Engineer: Which surface of the target does this nanobody cover? The target is a cytidine deaminase from Gammaproteobacteria.

Target sequence: MCDHYPALLTVAKQGAENAYAPYSNFPVGAAILMKDGQIIPGCNVENASYGLGLCAERNALTSAAAQGYKPGDIKELVLYIPHKQMFSPCGACRQFMSEFMAAETPVTATNIDGEKKHWTVAELLPDGFLMPE

Starting nanobody, numbered sequentially along the chain: DVQLQASGGGSVQAGGSLRLSCVASQNISSFWTIGWYRQVPGSQRERVALILIDLIDYAGSVEGRFTISRDNAKNSIYLQMNNLKPEDSAVYYCRANKYRSYWGQGTQVTVSS

This is the structural model for those sequences.
Amino acid sequence: MCDHYPALLTVAKQGAENAYAPYSNFPVGAAILMKDGQIIPGCNVENASYGLGLCAERNALTSAAAQGYKPGDIKELVLYIPHKQMFSPCGACRQFMSEFMAAETPVTATNIDGEKKHWTVAELLPDGFLMPE
Amino acid sequence: DVQLQASGGGSVQAGGSLRLSCVASQNISSFWTIGWYRQVPGSQRERVALILIDLIDYAGSVEGRFTISRDNAKNSIYLQMNNLKPEDSAVYYCRANKYRSYWGQGTQVTVSS
Repeated sequence: MCDHYPALLTVAKQGAENAYAPYSNFPVGAAILMKDGQIIPGCNVENASYGLGLCAERNALTSAAAQGYKPGDIKELVLYIPHKQMFSPCGACRQFMSEFMAAETPVTATNIDGEKKHWTVAELLPDGFLMPE
Repeated sequence: DVQLQASGGGSVQAGGSLRLSCVASQNISSFWTIGWYRQVPGSQRERVALILIDLIDYAGSVEGRFTISRDNAKNSIYLQMNNLKPEDSAVYYCRANKYRSYWGQGTQVTVSS
């Protein structure tokens, strides 16, 4: 199996360069690999009304949906954090990933120093919310 | 807007070789995914050989037989197909993508037993 992480990291870094983060000064980039080989970038897009802000992960996932991709079409997600701080996806992003990504899908976060944290989607949101019938 | 022109298809006997070419109307060297897909009538288009930034990714069925390459000065992508088998018969499409995908018109490859 080919290791797609280096390509995804490159795109995530490019995503971070486009971030709109005037309130936190904390740009983040994302990249997702689609099953057909396309790579879709994401970046955080903040808003003065903080509830309207969009994390890099959600930005990438919504872009994929707008291009016609369906839940389950994502093979891997990479986050790039151009800072020394390392963080994991926020709760809203974990819920969003659970909606669109299979449980076993790998998620990697890396920082400016190259430190990595790895999860599957299931590890990020165990026993997550599902819409009742 | 990027236009891709695919060529080099044809009919060959099993064991033969073909070289596909795809010329882009503009520079695609910064694109994230560039490569070749193929489609048999009634099936979905499938990955054959891709260049993802600096990585080369082959479908298992063609690895060792096909070689993808690029010439950035000529805005061209190539697929050298060796030891062709009847199951390689398909329409071959080149693709280049960054924020969106651009597809070539396709070139037919037919391999007879």

Analyst: It covers the target's N-terminal helix, including H4, A7, V11 and Q14, and the neighboring loop and strand from D36 to P41. The binder's CDR2 lies against the start of the helix, W32 of CDR1 bridges helix and strand, and CDR3 follows the strand. Every structure here, and every gain, loss or tie, is a computational estimate rather than a measurement.

Engineer: Each variant is compared with the best design so far, the reference. Take L52F with Y99R. The binder's L52 rests against target H4 and I39, and Y99 against target P41. How does this variant bind?

Analyst: It is predicted to bind more weakly than the reference, with no reliable bound structure. Phenylalanine may crowd the leucine's space, or arginine may be a poor substitute for a ring against proline. The pair cannot separate these possibilities.

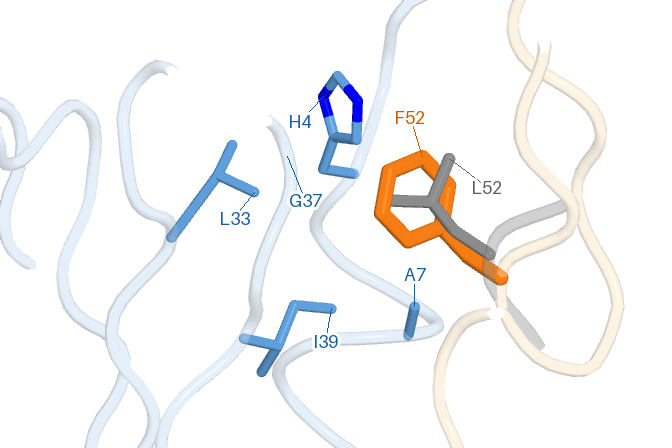
L52F beside target H4, A7, L33, G37 and I39, with the old side chain gray, the new one orange and target residues blue, as in all close-ups. Here and below, any dashes link polar atoms that lie close in one sampled model; only those that persist from model to model count as bonds in the text.

Engineer: Now L52F with R95Y. In CDR3, R95 forms a salt bridge with target D36 and hydrogen bonds to its backbone and to Q38. How does the variant fare?

Analyst: It fares worse in the prediction, again without a dependable placement. Tyrosine cannot form the salt bridge, but both variants share L52F, so the arginine's loss need not be the cause.

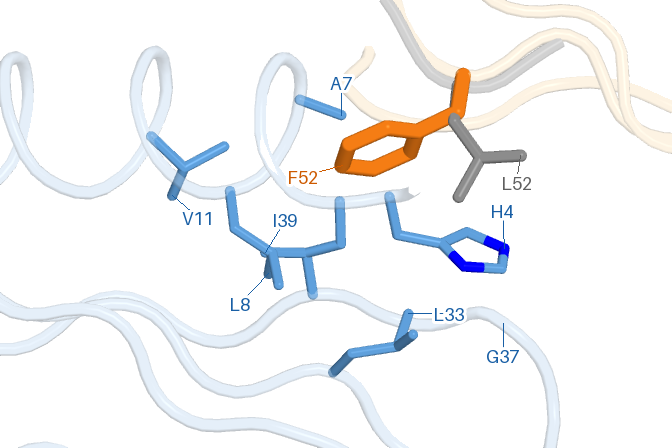
L52F, laid onto the earlier design's pose, among target H4, A7, V11, L33, G37 and I39.

Engineer: In CDR2, I56 grazes target C2, and in CDR3, N97 leans on target Q38. Does I56F with N97Q sacrifice binding strength?

Analyst: No, predicted strength improves, and both edits enter the reference. F56 has no lasting target contact, while Q97 still leans on Q38 and adds a hydrogen bond to the backbone of target I39. Glutamine's extra carbon plausibly brings its amide within reach of the strand, though neither edit is tested alone.

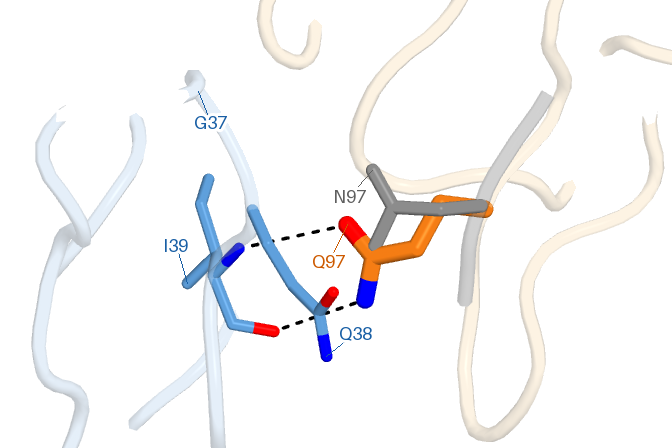
N97Q beside target G37, Q38 and I39.

Engineer: Next are L52I and I53V. In this reference, L52 sits against target G37 and I39, and I53 against target A7 and T10. How does the variant bind?

Analyst: It is expected to bind about as the reference does, so neither edit is kept. I52 retains I39 and V53 retains A7, while the G37 and T10 contacts drop away. Compact aliphatic side chains seem to cover this patch adequately despite small changes of shape.

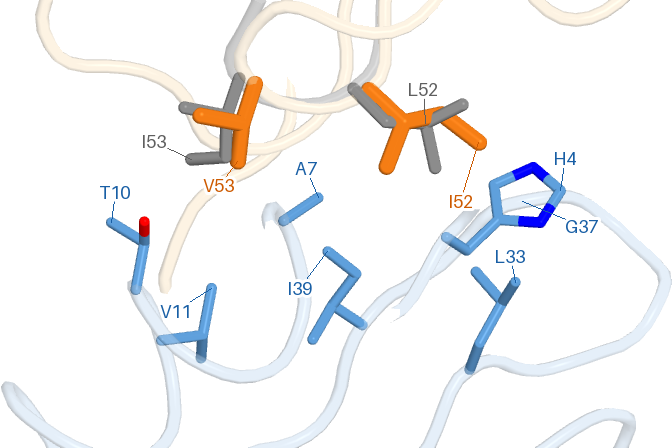
L52I and I53V near target H4, A7, T10, G37 and I39.

Engineer: The binder's D57, in CDR2, hydrogen bonds to target H4. How does D57Q fare?

Analyst: It is predicted to fare worse. Q57 still hydrogen bonds to H4, so the contacts don't explain the decline. Aspartate's negative charge or shorter reach may suit this spot better.

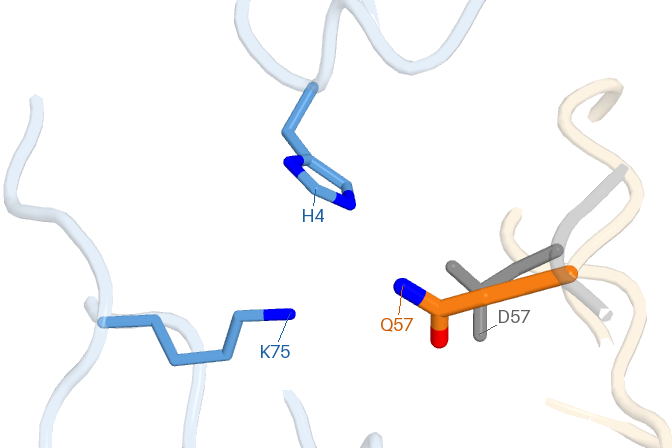
D57Q with target H4 and K75.

Engineer: L50, also in CDR2, only brushes target D36 and G37. Does L50F sacrifice strength?

Analyst: Yes, a great deal of predicted strength is lost, and no convincing complex emerges. Light contact need not mean spare room. The target's loop passes close by, and a rigid ring probably cannot fit without displacing it or the binder's own side chains.

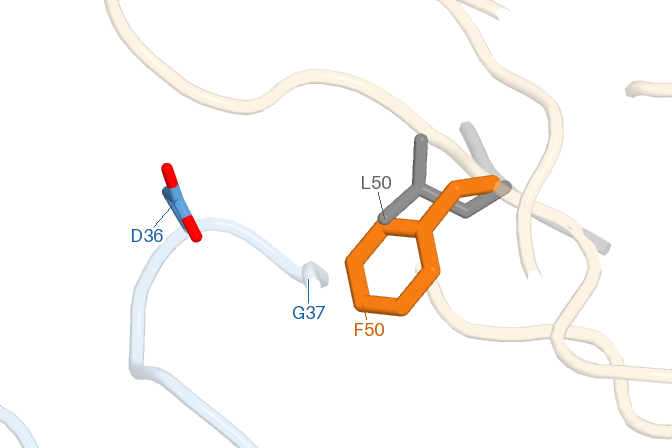
L50F next to target D36 and G37.

Engineer: Consider F56Y with R95F. F56 has no regular partner on the target, and R95 here hydrogen bonds to target Q38. How does this variant bind?

Analyst: Its computed binding is about level with the reference, which stays. Y56 skims target C2, and F95 lies against Q38. Elsewhere, binder L55 reaches target C2 and Y99 bonds to the backbone of target Q14, while T33 loses its bond to target G37 and Q97 its packing on Q38. These shifts may cancel, and the arginine looks replaceable.

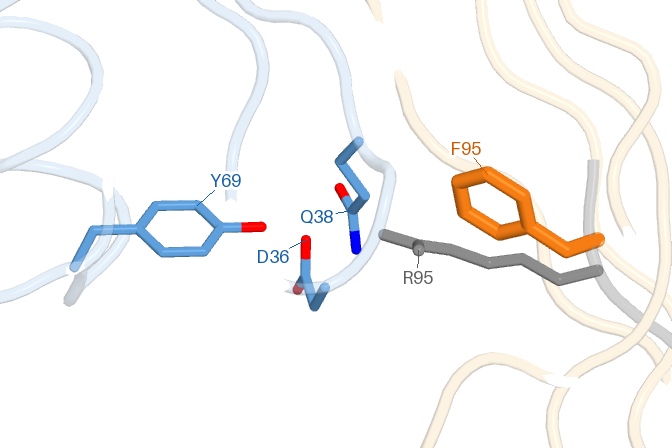
R95F with target D36, Q38 and Y69.

Engineer: S101, in CDR3, makes only glancing contact with target Q38. How does S101D fare?

Analyst: About equally, by the prediction, and it is not adopted. D101 is just as loosely associated with Q38. The position probably lies at the rim, where a charge can remain in water at little cost or benefit.

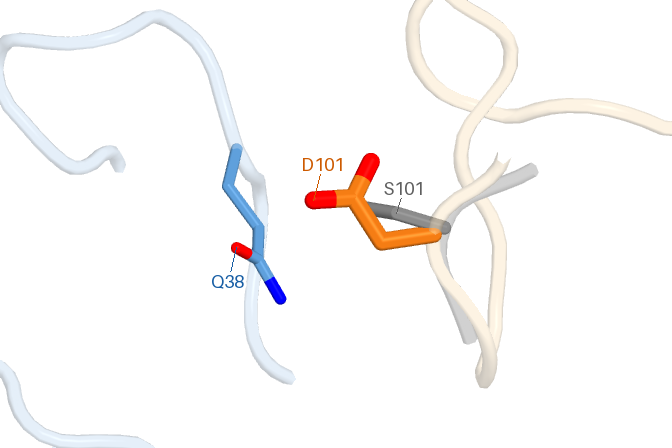
S101D near target Q38.

Engineer: Now L50F with Y99P. L50 brushes the target's D36 and G37, while Y99 covers target P41 and hydrogen bonds to N18. Is strength sacrificed?

Analyst: Yes, the predicted loss is large, with no well-defined complex. Proline removes the ring and hydroxyl and constrains the CDR3 backbone. But L50F causes a large loss alone, so this says little about position 99.

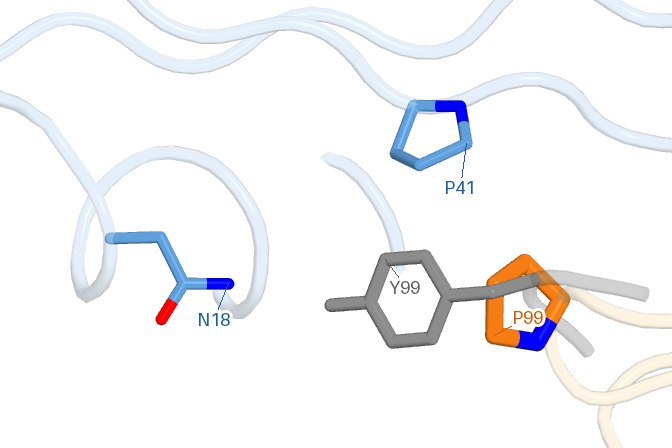
Y99P with target N18 and P41.

Engineer: Take T33I with S101N. T33, in CDR1, hydrogen bonds to the backbone of target G37, and S101 grazes target Q38. How does the variant bind?

Analyst: Far more weakly in the model, which cannot place it with any certainty. Isoleucine has no hydroxyl and adds bulk beside the target's backbone. Since position 101 tolerates aspartate, T33I is the likelier cause, though it is not isolated.

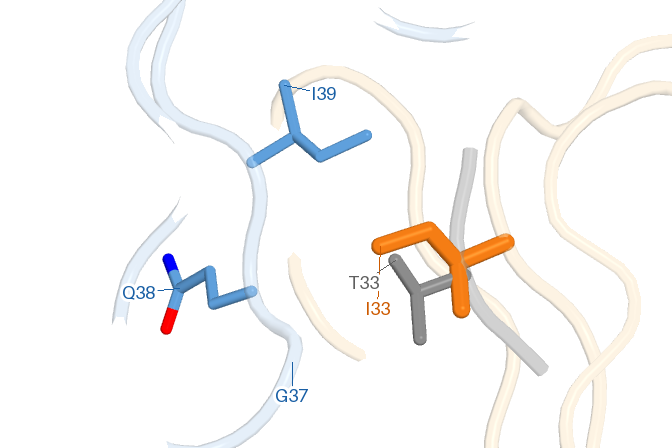
T33I beside target G37, Q38 and I39.

Engineer: What about T33K with I53F? T33 has that same backbone bond, and I53 rests on target A7 and T10. How does this pair fare?

Analyst: Far worse in the prediction, with no trustworthy bound arrangement. Lysine is long and charged where threonine fits closely, and phenylalanine may run into the helix. Either could be responsible.

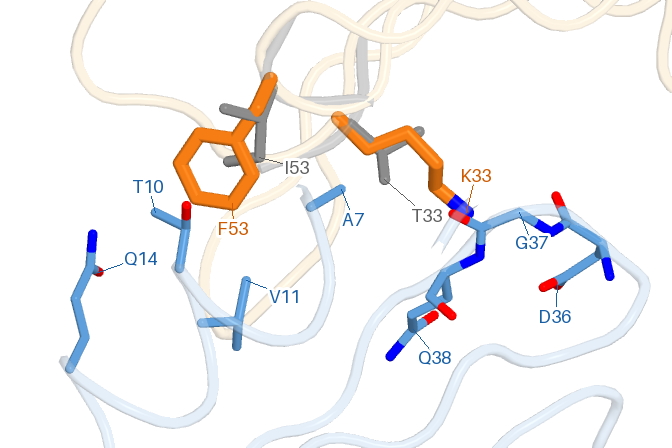
I53F and T33K, laid onto the earlier design's pose, near target A7, T10, V11, D36, G37 and Q38.

Engineer: L52 touches target G37 and I39, and Q97 lies along target Q38, bonded to the I39 backbone. Does L52W with Q97H sacrifice strength?

Analyst: Yes, predicted strength falls sharply, and the binder finds no clear seat. Tryptophan is larger still than phenylalanine, and histidine may not reproduce glutamine's reach. Crowding at 52 would fit the earlier variants, but both edits may contribute.

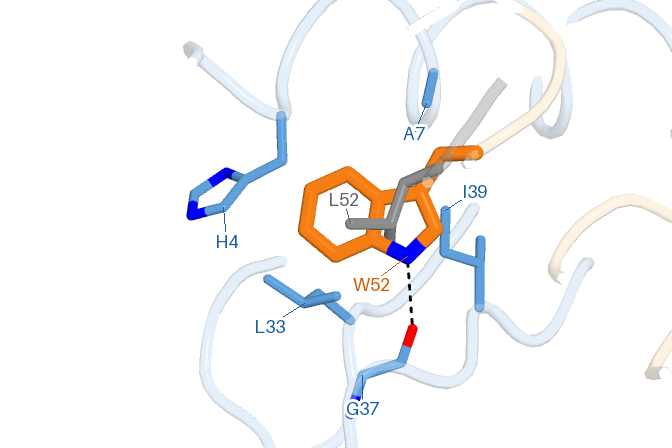
L52W among target H4, A7, L33, G37 and I39.

Engineer: The binder's W32 lies across target V11, I39 and P41 and hydrogen bonds to Q14. How does W32Q bind?

Analyst: It is predicted to bind far more weakly, with no credible complex. Glutamine can hydrogen bond, but it cannot supply a broad nonpolar face. This single edit suggests that the indole ring anchors the binder across helix and strand.

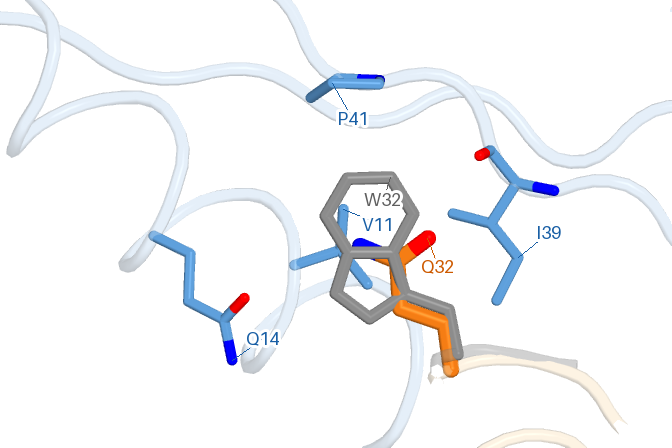
W32Q, laid onto the earlier design's pose, with target V11, Q14, I39 and P41.

Engineer: In CDR2, L55 rests against target H4 and A7. How does L55V fare?

Analyst: Far better in the prediction, and it becomes the reference. V55 keeps H4 and A7 and adds target P6, while binder D57 now packs against target C2. The shorter, branched side chain probably lets CDR2 nestle closer to the start of the helix.

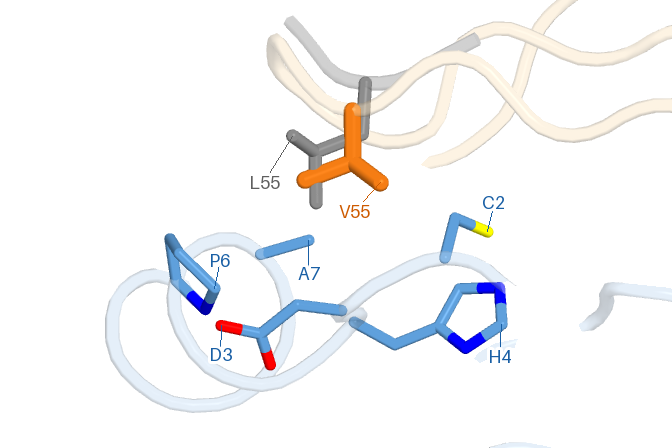
L55V with target C2, D3, H4, P6 and A7.

Engineer: In this reference, L52 contacts target H4 and I39. Does L52F on its own sacrifice strength?

Analyst: Yes, the computed loss is large. F52 keeps H4 and I39 and also reaches target L33 and G37, so the contacts alone don't account for it. The ring likely wedges into a space sized for leucine and strains the surrounding fit. That would agree with every aromatic tried here, and with the tolerance of isoleucine.

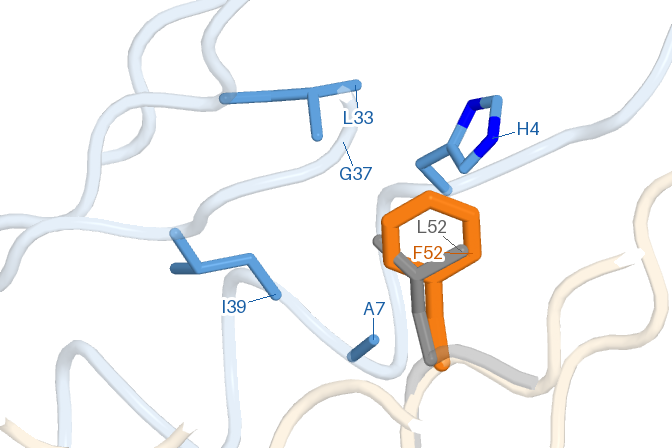
L52F amid target H4, A7, L33, G37 and I39.

Engineer: S101 still just skims target Q38. How does S101T bind?

Analyst: Much as the reference does, in the model, so serine stays. T101 likewise skims Q38. Binder T33 trades its G37 bond for packing on target I39, L50 meets target G37, and D57 bonds to target H4, while R95 loses its hydrogen bonds to target D36 and Q38. These rearrangements appear to balance out.

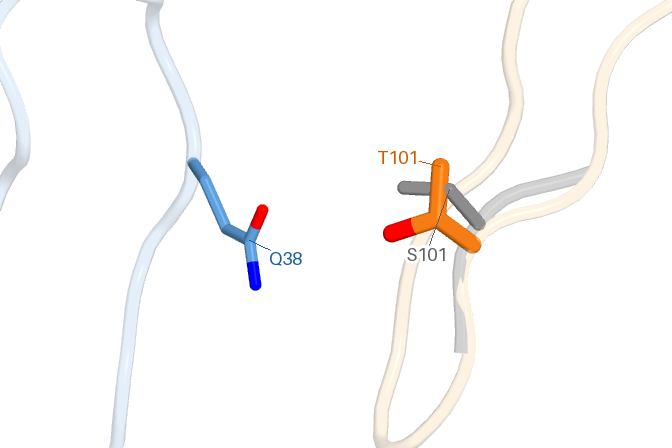
S101T near target Q38.

Engineer: Take R95G with K98S, both in CDR3. R95 hydrogen bonds to target Q38 and the D36 backbone, and K98 lightly touches target Q14 and I39. How does the variant fare?

Analyst: It is predicted to fare better, and both edits are kept. Neither G95 nor S98 holds a target contact. Instead, binder L50 packs against target G37, D57 bonds to target H4, and S101 bonds to target Q38. Shedding long, positively charged side chains may let their neighbors settle in, but the credit cannot be divided.

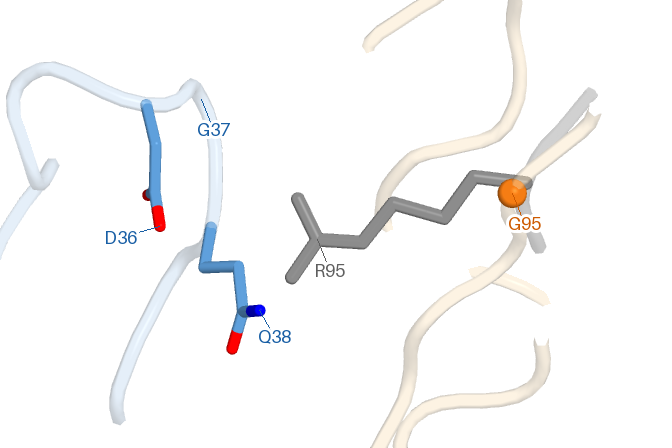
R95G beside target D36, G37 and Q38.

Engineer: Which design is best overall?

Analyst: That last variant, which carries L55V, I56F, R95G, N97Q and K98S. Its predicted binding is far better than the start's, and its modelled interface is well defined.

Final sequence: DVQLQASGGGSVQAGGSLRLSCVASQNISSFWTIGWYRQVPGSQRERVALILIDVFDYAGSVEGRFTISRDNAKNSIYLQMNNLKPEDSAVYYCGAQSYRSYWGQGTQVTVSS

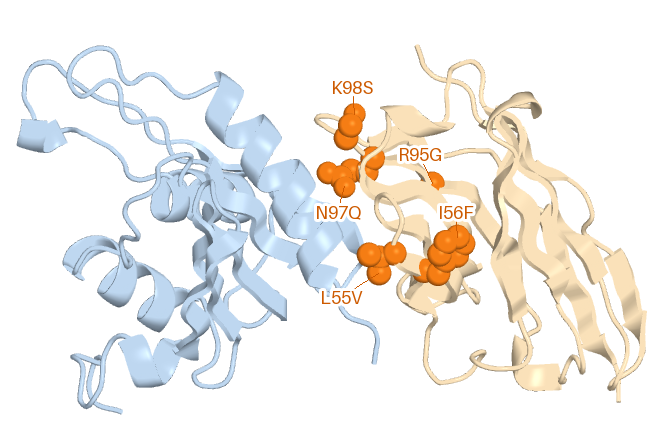
The whole final complex, with the target pale blue, the binder pale orange and side chains that differ from the start as orange spheres.

Engineer: What does this target want from a binder?

Analyst: The predictions favor tryptophan at binder position 32, spanning target V11, I39 and P41 and bonding to Q14. Around it they favor compact aliphatic side chains: leucine at 50, leucine or isoleucine at 52, isoleucine or valine at 53, and especially valine at 55, against the start of the helix. Aspartate is preferred to glutamine at 57, beside target H4.

Along the target's loop and strand, the favored design bonds to backbone, with binder Y37 reaching D36, T33 reaching G37 and Q97 reaching I39, while binder Y99 covers target P41 and bonds to N18. The evidence for T33, Q97 and Y99 comes only from paired edits, and binder Y37 is never varied. Position 101 accepts serine, threonine or aspartate, and positions 95 and 98 need no positive charge. Above all, the predictions argue against giving up the ring at 32 or forcing aromatic bulk into 50 or 52, even when it touches more of the target.